Sequence edits in a minibinder against a Meloidogyne GOLD domain-containing protein

The target is a GOLD domain-containing protein from Meloidogyne: MWLFNYFSLLILFIFNCWGDQQLPESVTPPIQTPPQQEEIIMAIFVPAGKVECIYQPIVNLKYNSFEVDYQVIEGGENDISFILKSPSGIIIASEQQKTDGSHKIILDEPNHGRGDYAFCFDNSFSYSSDKRVYILIEF

The starting design is a 74-residue minibinder: MSRYKLSASKPVEDEDDKLVQEITNVDTGETLKFTASYFDEEEGVYHFESDIRMPNDSGRKVSFELEARFRLEQ

Here is the predicted structure of the unmutated complex.
């Protein structure tokens, strides 16, 4: 009985530490409800020969859709290749060497859903021209 | 290929209605945090403005010019 109590406590402690610290604060840090985003505007620099991906979590149940717009605002021929991936990795859009693009995503459609969306800007075709890309995400 | 993740939250320690925008390089774990630059009273939104540089996987510079607008949940 005494040894079983020790074993129980140890097992519970170890089991609760699986992949992160249990308690210490062992309650995971308090999870805050994300604020309601209305829009995000970014300008990113995509070096010549590189691909840069932005992952945006879209998980708030109040959202029904989002729109992502991009535009190359400087660099070479003002062109970039673009890939939009769903949280499950399905390619929703693929555009090659465009100056801009616009995509509205309805979250309830099959293969869309909620989670981390990937916006990938592919400048791998460029040898010498870095690109600056303007990105707008609206909810 | 570099991968960056954006997130936003209210800091637990700071209750002055400051929103935090984060940018994390998923491959290195390097994270930068930003608080709102100002609050636009006419629109009722917080504005984030930052110009940062993070090294990518090839050592080339990558800069982010971030502007974000957030409204508190009703």
């Amino acid at each position: 009985m005494w040894l079983f109590n020790y074993f129980s406590l140890l097992i519970l402690f170890i089991f609760n530490c699986w992949g992160d610290q249990q308690l210490p604060e062992s309650v995971t840090p308090p999870i805050q409800t994300p604020p309601q985003q209305e829009e995000i505007i970014m300008a990113i620099f995509v070096p010549a020969g590189k691909v840069e991906c932005i992952y945006q979590p879209i998980v708030n149940l109040k959202y029904n859709s989002f729109e992502v717009d991009y535009q190359v605002i400087e660099g070479g021929e003002n062109d970039i290749s673009f890939i939009l991936k769903s949280p499950s990795g399905i390619i929703i859009a693929s555009e090659q060497q465009k100056t801009d693009g616009s995509h509205k995503i309805i979250l309830d459609e099959p293969n869309h859903g909620r989670g981390d969306y990937a916006f990938c800007f592919d400048n791998s075709f460029s040898y010498s021209s870095d690109k600056r890309v303007y990105i707008l995400i609206e909810f | 290929m570099s991968r960056y993740k954006l997130s936003a939250s209210k800091p637990v320690e700071d209750e002055d209605d400051k929103l935090v925008q984060e940018i994390t390089n998923v491959d290195t774990g390097e994270t930068l945090k930003f608080t709102a630059s100002y609050f636009d009273e006419e629109e009722g939104v917080y504005h984030f403005e930052s110009d940062i540089r993070m090294p990518n996987d090839s050592g080339r510079k990558v800069s982010f010019e971030l502007e974000a607008r957030f409204r508190l949940e009703q």

All structures and binding effects described here, however plausible, are computed predictions rather than measurements.

The first mutant changes binder arginine 60 to phenylalanine and arginine 71 to glutamine. Arg60 rests on target Pro47, while Arg71 forms a backbone hydrogen bond with target Gln36 and a salt bridge with Glu38. Together the edits yield a predicted looser binder. No reliable bound structure emerges, so the loss of charge pairing is only a possible cause.

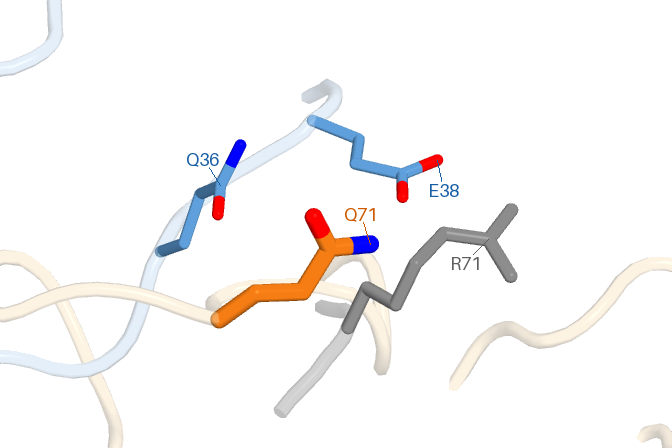
Arginine 71 to glutamine overlaid on the earlier pose, with the old side chain gray, the new one orange and target Gln36 and Glu38 blue. The close-ups each come from a single predicted structure, whose polar contacts are dashed; only those that persist from model to model count as bonds in the text.

The next edit, lysine 5 to alanine, replaces a side chain that lies against target Tyr55 and Pro57 and pairs with Asp116. Against the working design, still the starting sequence, it is predicted to leave a poorer binder. The mutant cannot be placed with confidence, but alanine presumably lacks the reach and charge for those contacts.

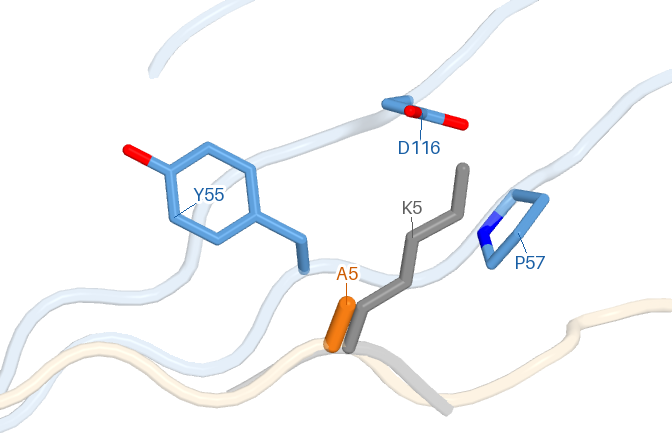
Lysine 5 to alanine, overlaid on the earlier pose beside target Tyr55, Pro57 and Asp116.

Another mutant combines valine 26 to leucine, leucine 66 to isoleucine, glutamate 67 to threonine and glutamate 73 to proline. Val26 has no stable contact, and the others touch target Met42, Ile41 and Gln36, respectively. In the model this combination probably binds better, and it becomes the working design. The binder shifts, with Leu26 reaching target Tyr55 and Pro73 meeting target Thr33 and Pro34. Thr67 keeps the backbone bond to target Ile41, while Ile66 makes only glancing contact. Added nonpolar packing may help, though no single edit can be credited.

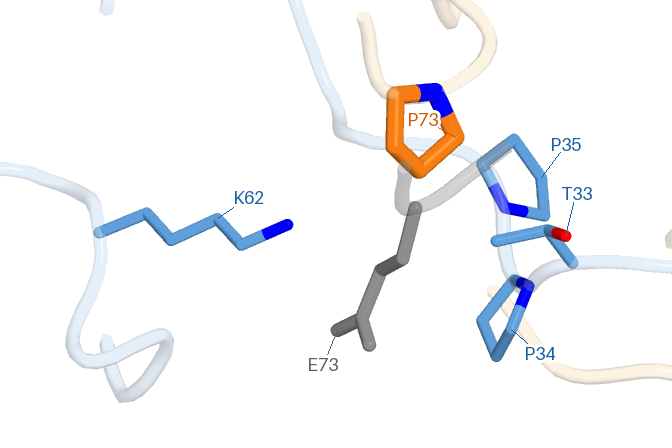
Glutamate 73 to proline near target Thr33, Pro34 and Pro35, with the old binder overlaid on the new pose.

Phenylalanine 70 to valine shrinks a strand residue lying against target Gln36 and Gln37. The calculation suggests better binding, and the edit is kept. The pose moves again, setting Val70 against target Pro35 and Gln37 while some contacts elsewhere lapse. A compact, branched side chain may fit this stretch more easily than a ring.

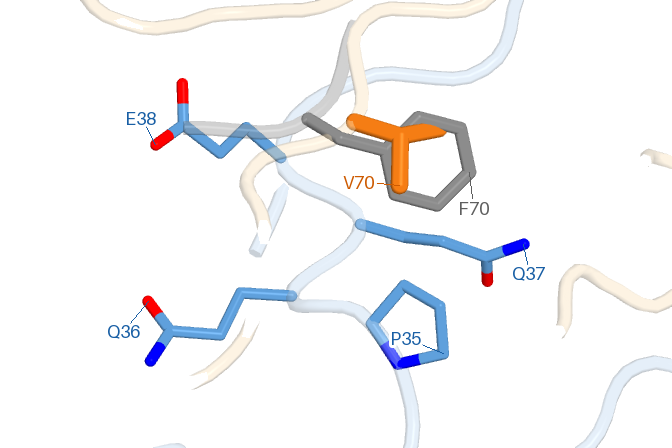
Phenylalanine 70 to valine beside target Pro35, Gln36, Gln37 and Glu38.

Aspartate 57 to tyrosine alters a loop residue salt-bridged to target Lys50. With this edit, predicted binding appears diminished. Tyrosine lies against the lysine but cannot balance its charge, a likely reason for the decline. Binder Arg60 also loses a salt bridge to target Asp130.

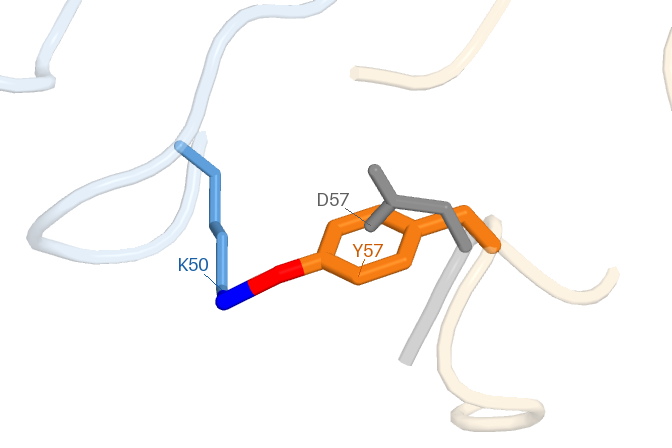
Aspartate 57 to tyrosine beside target Lys50.

Arginine 3 to valine, lysine 5 to isoleucine, serine 7 to phenylalanine and valine 70 to glutamine come together. The first three original residues cover target Tyr55, Pro57 and Asp116 between them, and Val70 touches target Pro35 and Gln37. The edits yield a far looser binder in the prediction. Without a dependable pose the cause is unresolved, although the charge at position 5 is again removed.

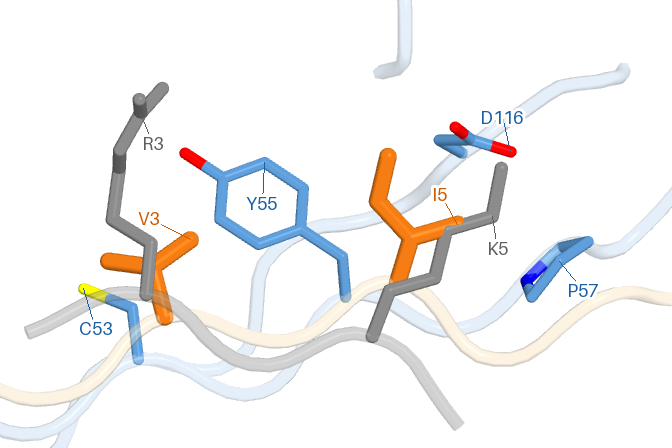
Lysine 5 to isoleucine and arginine 3 to valine, overlaid on the earlier pose near target Tyr55, Pro57 and Asp116.

Leucine 72 to valine shortens a loop residue with no persistent target contact. Against the working design, it is predicted to leave binding about unchanged, and it is not adopted. Valine finds no stable partner either, which may explain the tolerance.

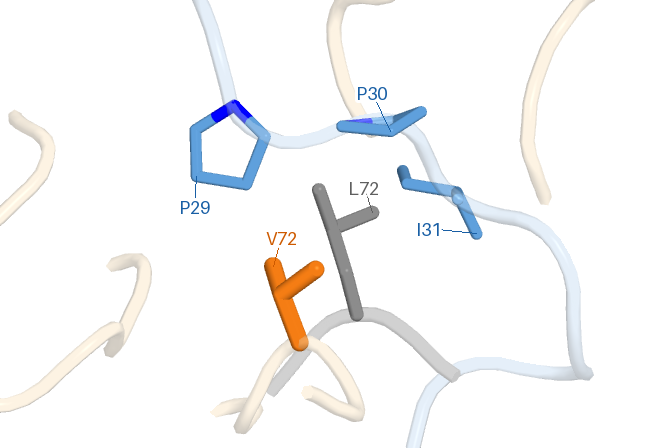
Leucine 72 to valine near target Pro29, Pro30 and Ile31, with the old binder overlaid on the new pose.

Isoleucine 66 to arginine changes a strand residue that now rests on target Met42. Relative to the working design, the modelled mutant probably binds worse. Arginine still touches Met42, but a charged group is likely to be costly beside this nonpolar side chain.

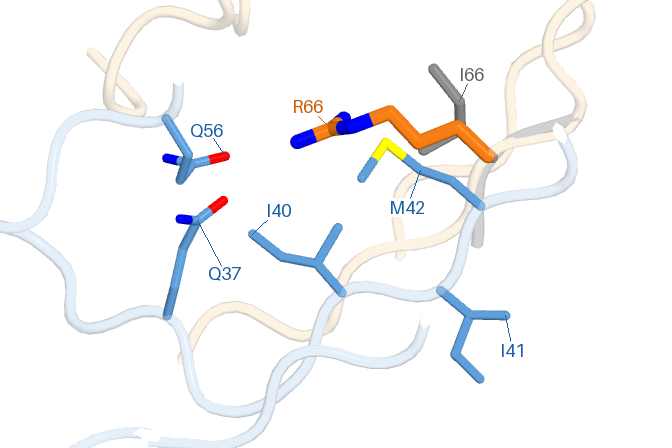
Isoleucine 66 to arginine near target Ile40, Ile41 and Met42, with the old binder overlaid on the new pose.

Arginine 3 to serine shortens a side chain lying on target Tyr55. The computation suggests poorer binding. Serine retains the contact, so the cause is not evident, though a short side chain may cover less of the ring.

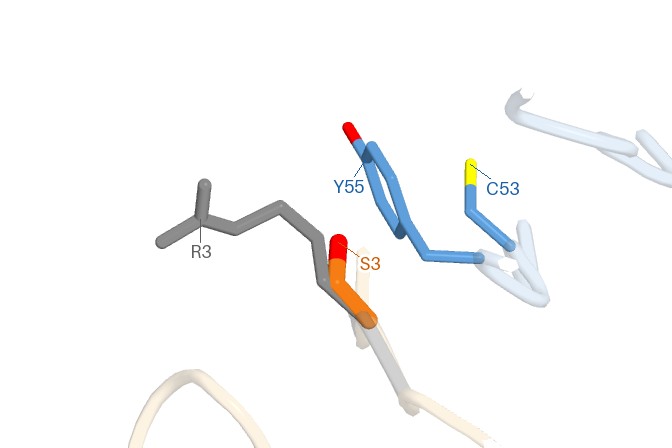
Arginine 3 to serine beside target Cys53 and Tyr55.

Alanine 8 to glutamate extends a loop residue that only grazes target Pro35 and Gln37. In its presence, modelled binding appears enhanced, and the edit joins the working design. Glu8 reaches target Pro57, and binder Gln21 gains a hydrogen bond to target Gln37. No salt bridge appears, so the benefit may come from length more than charge.

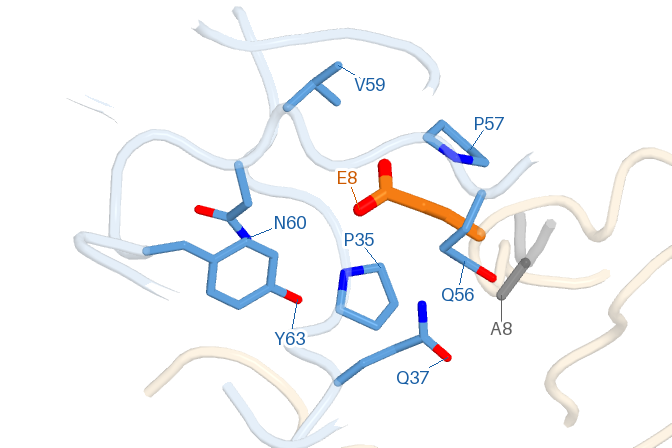
Alanine 8 to glutamate among target Pro35, Gln37, Gln56 and Pro57.

Glutamate 8 to aspartate then takes one methylene group from the side chain touching target Pro57. This yields a predicted looser binder, so glutamate stays. Asp8 exchanges that contact for a hydrogen bond to target Gln37, and binder Arg60 leaves target Pro47. Since the charge is the same, reach again seems to matter.

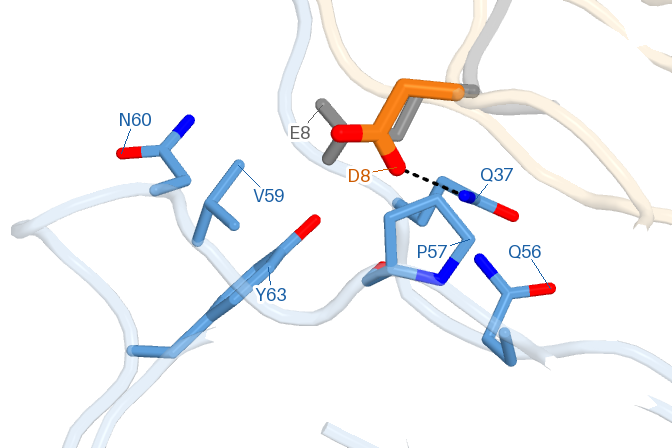
Glutamate 8 to aspartate among target Gln37, Gln56 and Pro57.

Serine 58 to aspartate is paired with valine 62 to isoleucine. Ser58 brushes target Lys50, and Val62 sits on target Phe45 and Pro47. The pair is predicted to make a better binder, and both edits are carried forward. Asp58 adds a salt bridge to target Lys50, Ile62 keeps valine's partners, and binder Leu6 and Ile66 gain nonpolar contacts. Charge pairing and fuller packing may both contribute, but their shares cannot be separated.

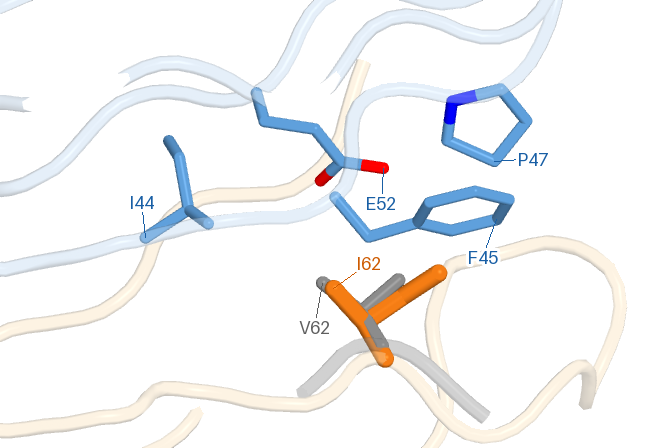
Valine 62 to isoleucine near target Ile44, Phe45 and Pro47.

The next mutant changes arginine 3 to glutamine, phenylalanine 64 to tyrosine, glutamate 65 to aspartate and arginine 71 to tyrosine. On the target, the first original residue touches Tyr55, the second Ile44 and Ile54, the third Ala43 and Arg132, and the fourth Gln36 and Glu38. Relative to the working design, it is expected to bind far worse. The first three positions keep most of their contacts, whereas Tyr71 loses both the backbone bond and the salt bridge. That loss is a plausible cause, though it is not isolated.

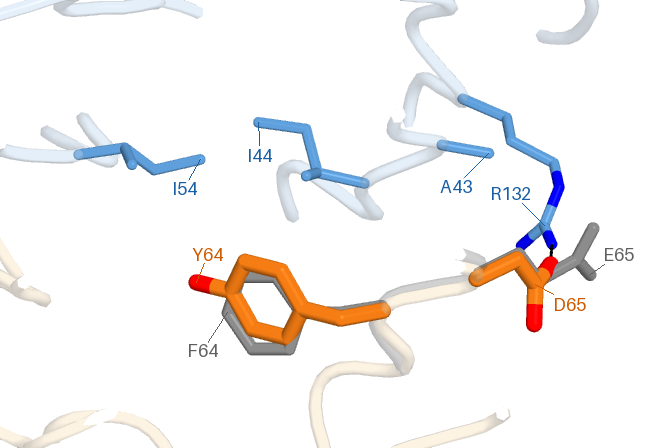
Glutamate 65 to aspartate and phenylalanine 64 to tyrosine beside target Ala43, Ile44, Ile54 and Arg132.

Glutamate 15 to aspartate and leucine 19 to tryptophan alter loop residues, of which only Leu19 steadily touches the target, at Pro35. The calculation suggests much poorer binding. Trp19 still meets that proline, but binder Leu6 and Ile66 lose target Ile54 and Ile40, respectively. The bulky ring may disturb the fit, although the contacts hardly explain so large a decline.

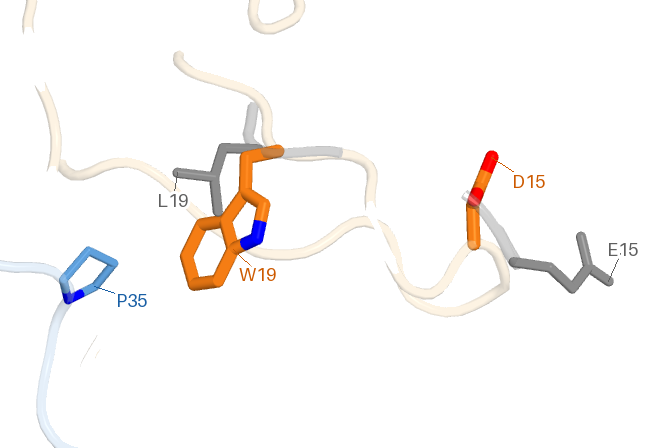
Leucine 19 to tryptophan and glutamate 15 to aspartate, shown with target Pro35.

Serine 2 to alanine accompanies glutamate 65 to tryptophan. Ser2 makes backbone bonds to target Val51 and Cys53, while Glu65 bonds likewise to target Ala43 and pairs with Arg132. With these edits, predicted binding appears greatly diminished. The backbone bonds survive, but the salt bridge disappears and binder Leu6 and Ile66 lose packing, suggesting that strand pairing alone is insufficient.

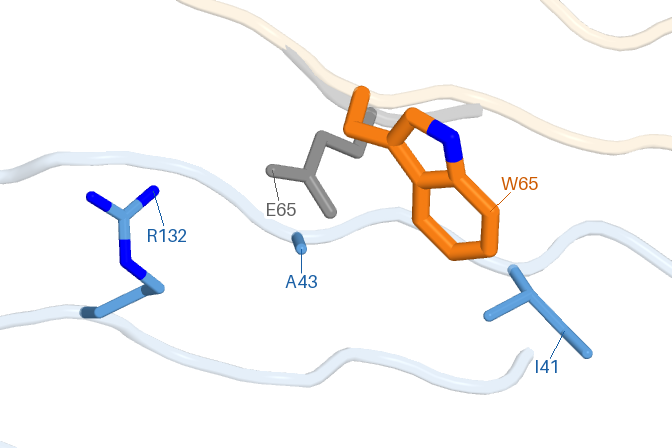
Glutamate 65 to tryptophan beside target Ile41, Ala43 and Arg132.

Arginine 3 to glutamate reverses the charge lying on target Tyr55. It yields a binder predicted to be about equivalent to the working design, which keeps arginine. Glu3 rests on the tyrosine and hydrogen-bonds to it. Taken with the serine mutant, this suggests that length matters more here than positive charge.

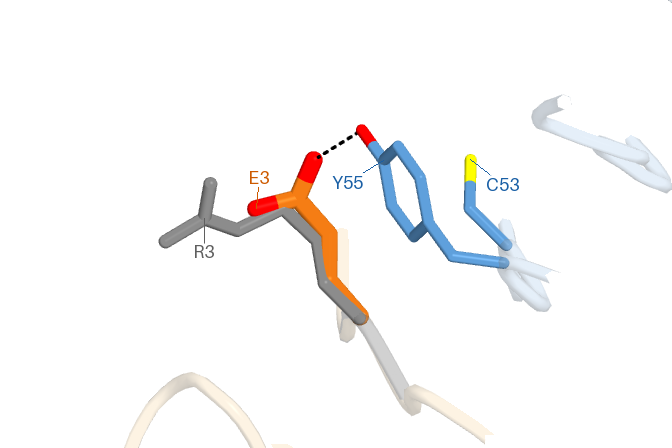
Arginine 3 to glutamate beside target Cys53 and Tyr55.

A further mutant combines lysine 5 to tyrosine, arginine 60 to aspartate, serine 63 to proline and threonine 67 to glutamate. Lys5 and Arg60 pair with target Asp116 and Asp130, Ser63 skims target Ala43 to Phe45, and Thr67 bonds to the backbone of target Ile41. The edits are predicted to leave a far poorer binder. Both salt bridges vanish, while Pro63 meets target Phe45 and Glu67 keeps the backbone bond. The lost charge pairs may be responsible, and proline may also strain the strand.

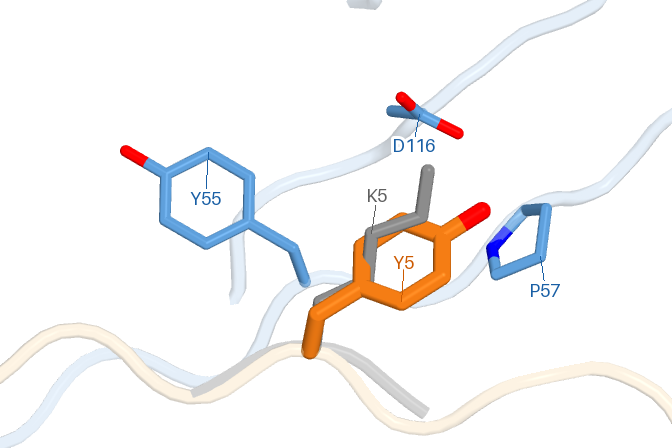
Lysine 5 to tyrosine beside target Tyr55, Pro57 and Asp116.

The best design overall carries Glu8, Leu26, Asp58, Ile62, Ile66, Thr67, Val70 and Pro73. It is predicted to bind far better than the start, through a confidently modelled interface. Its sequence is: MSRYKLSESKPVEDEDDKLVQEITNLDTGETLKFTASYFDEEEGVYHFESDIRMPNDDGRKISFEITARVRLPQ

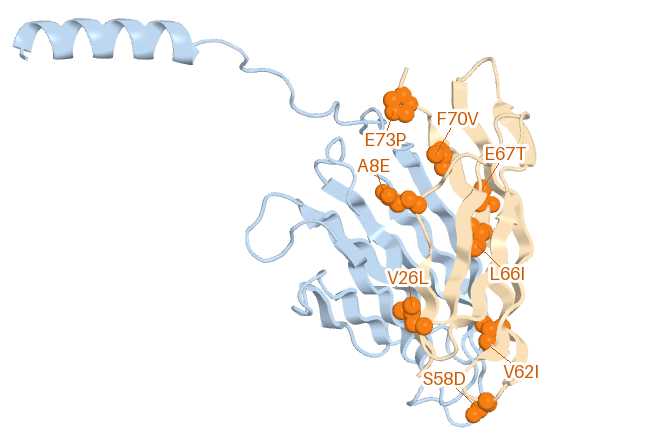
The final complex, with the target pale blue, the binder pale orange and side chains that differ from the start as orange spheres.

The predictions favor a binder that pairs two strands with the target backbone: binder residues 2 to 6 along target Val51 to Tyr55, and binder residues 65 to 71 along target Ala43 back to Gln36. Nonpolar side chains at binder positions 6, 62, 64 and 66 cover target Ile40, Met42, Ile44, Phe45, Pro47 and Ile54. Compact valine suits position 70, and long side chains suit positions 3 and 8. Binder Leu26 and Pro73 extend the packing, though they are supported only as part of a group.

Around this core, the models favor complementary charges, with binder Lys5, Arg60 and Arg71 facing target Asp116, Asp130 and Glu38, binder Asp57 and Asp58 facing target Lys50, and binder Glu65 facing target Arg132. The evidence is most direct at positions 5 and 57, each edited alone. The predictions disfavor breaking these pairs, placing arginine at position 66, and shortening position 3 to serine or position 8 to aspartate. Less certainly, they also disfavor a bulky ring at position 19 and proline at position 63.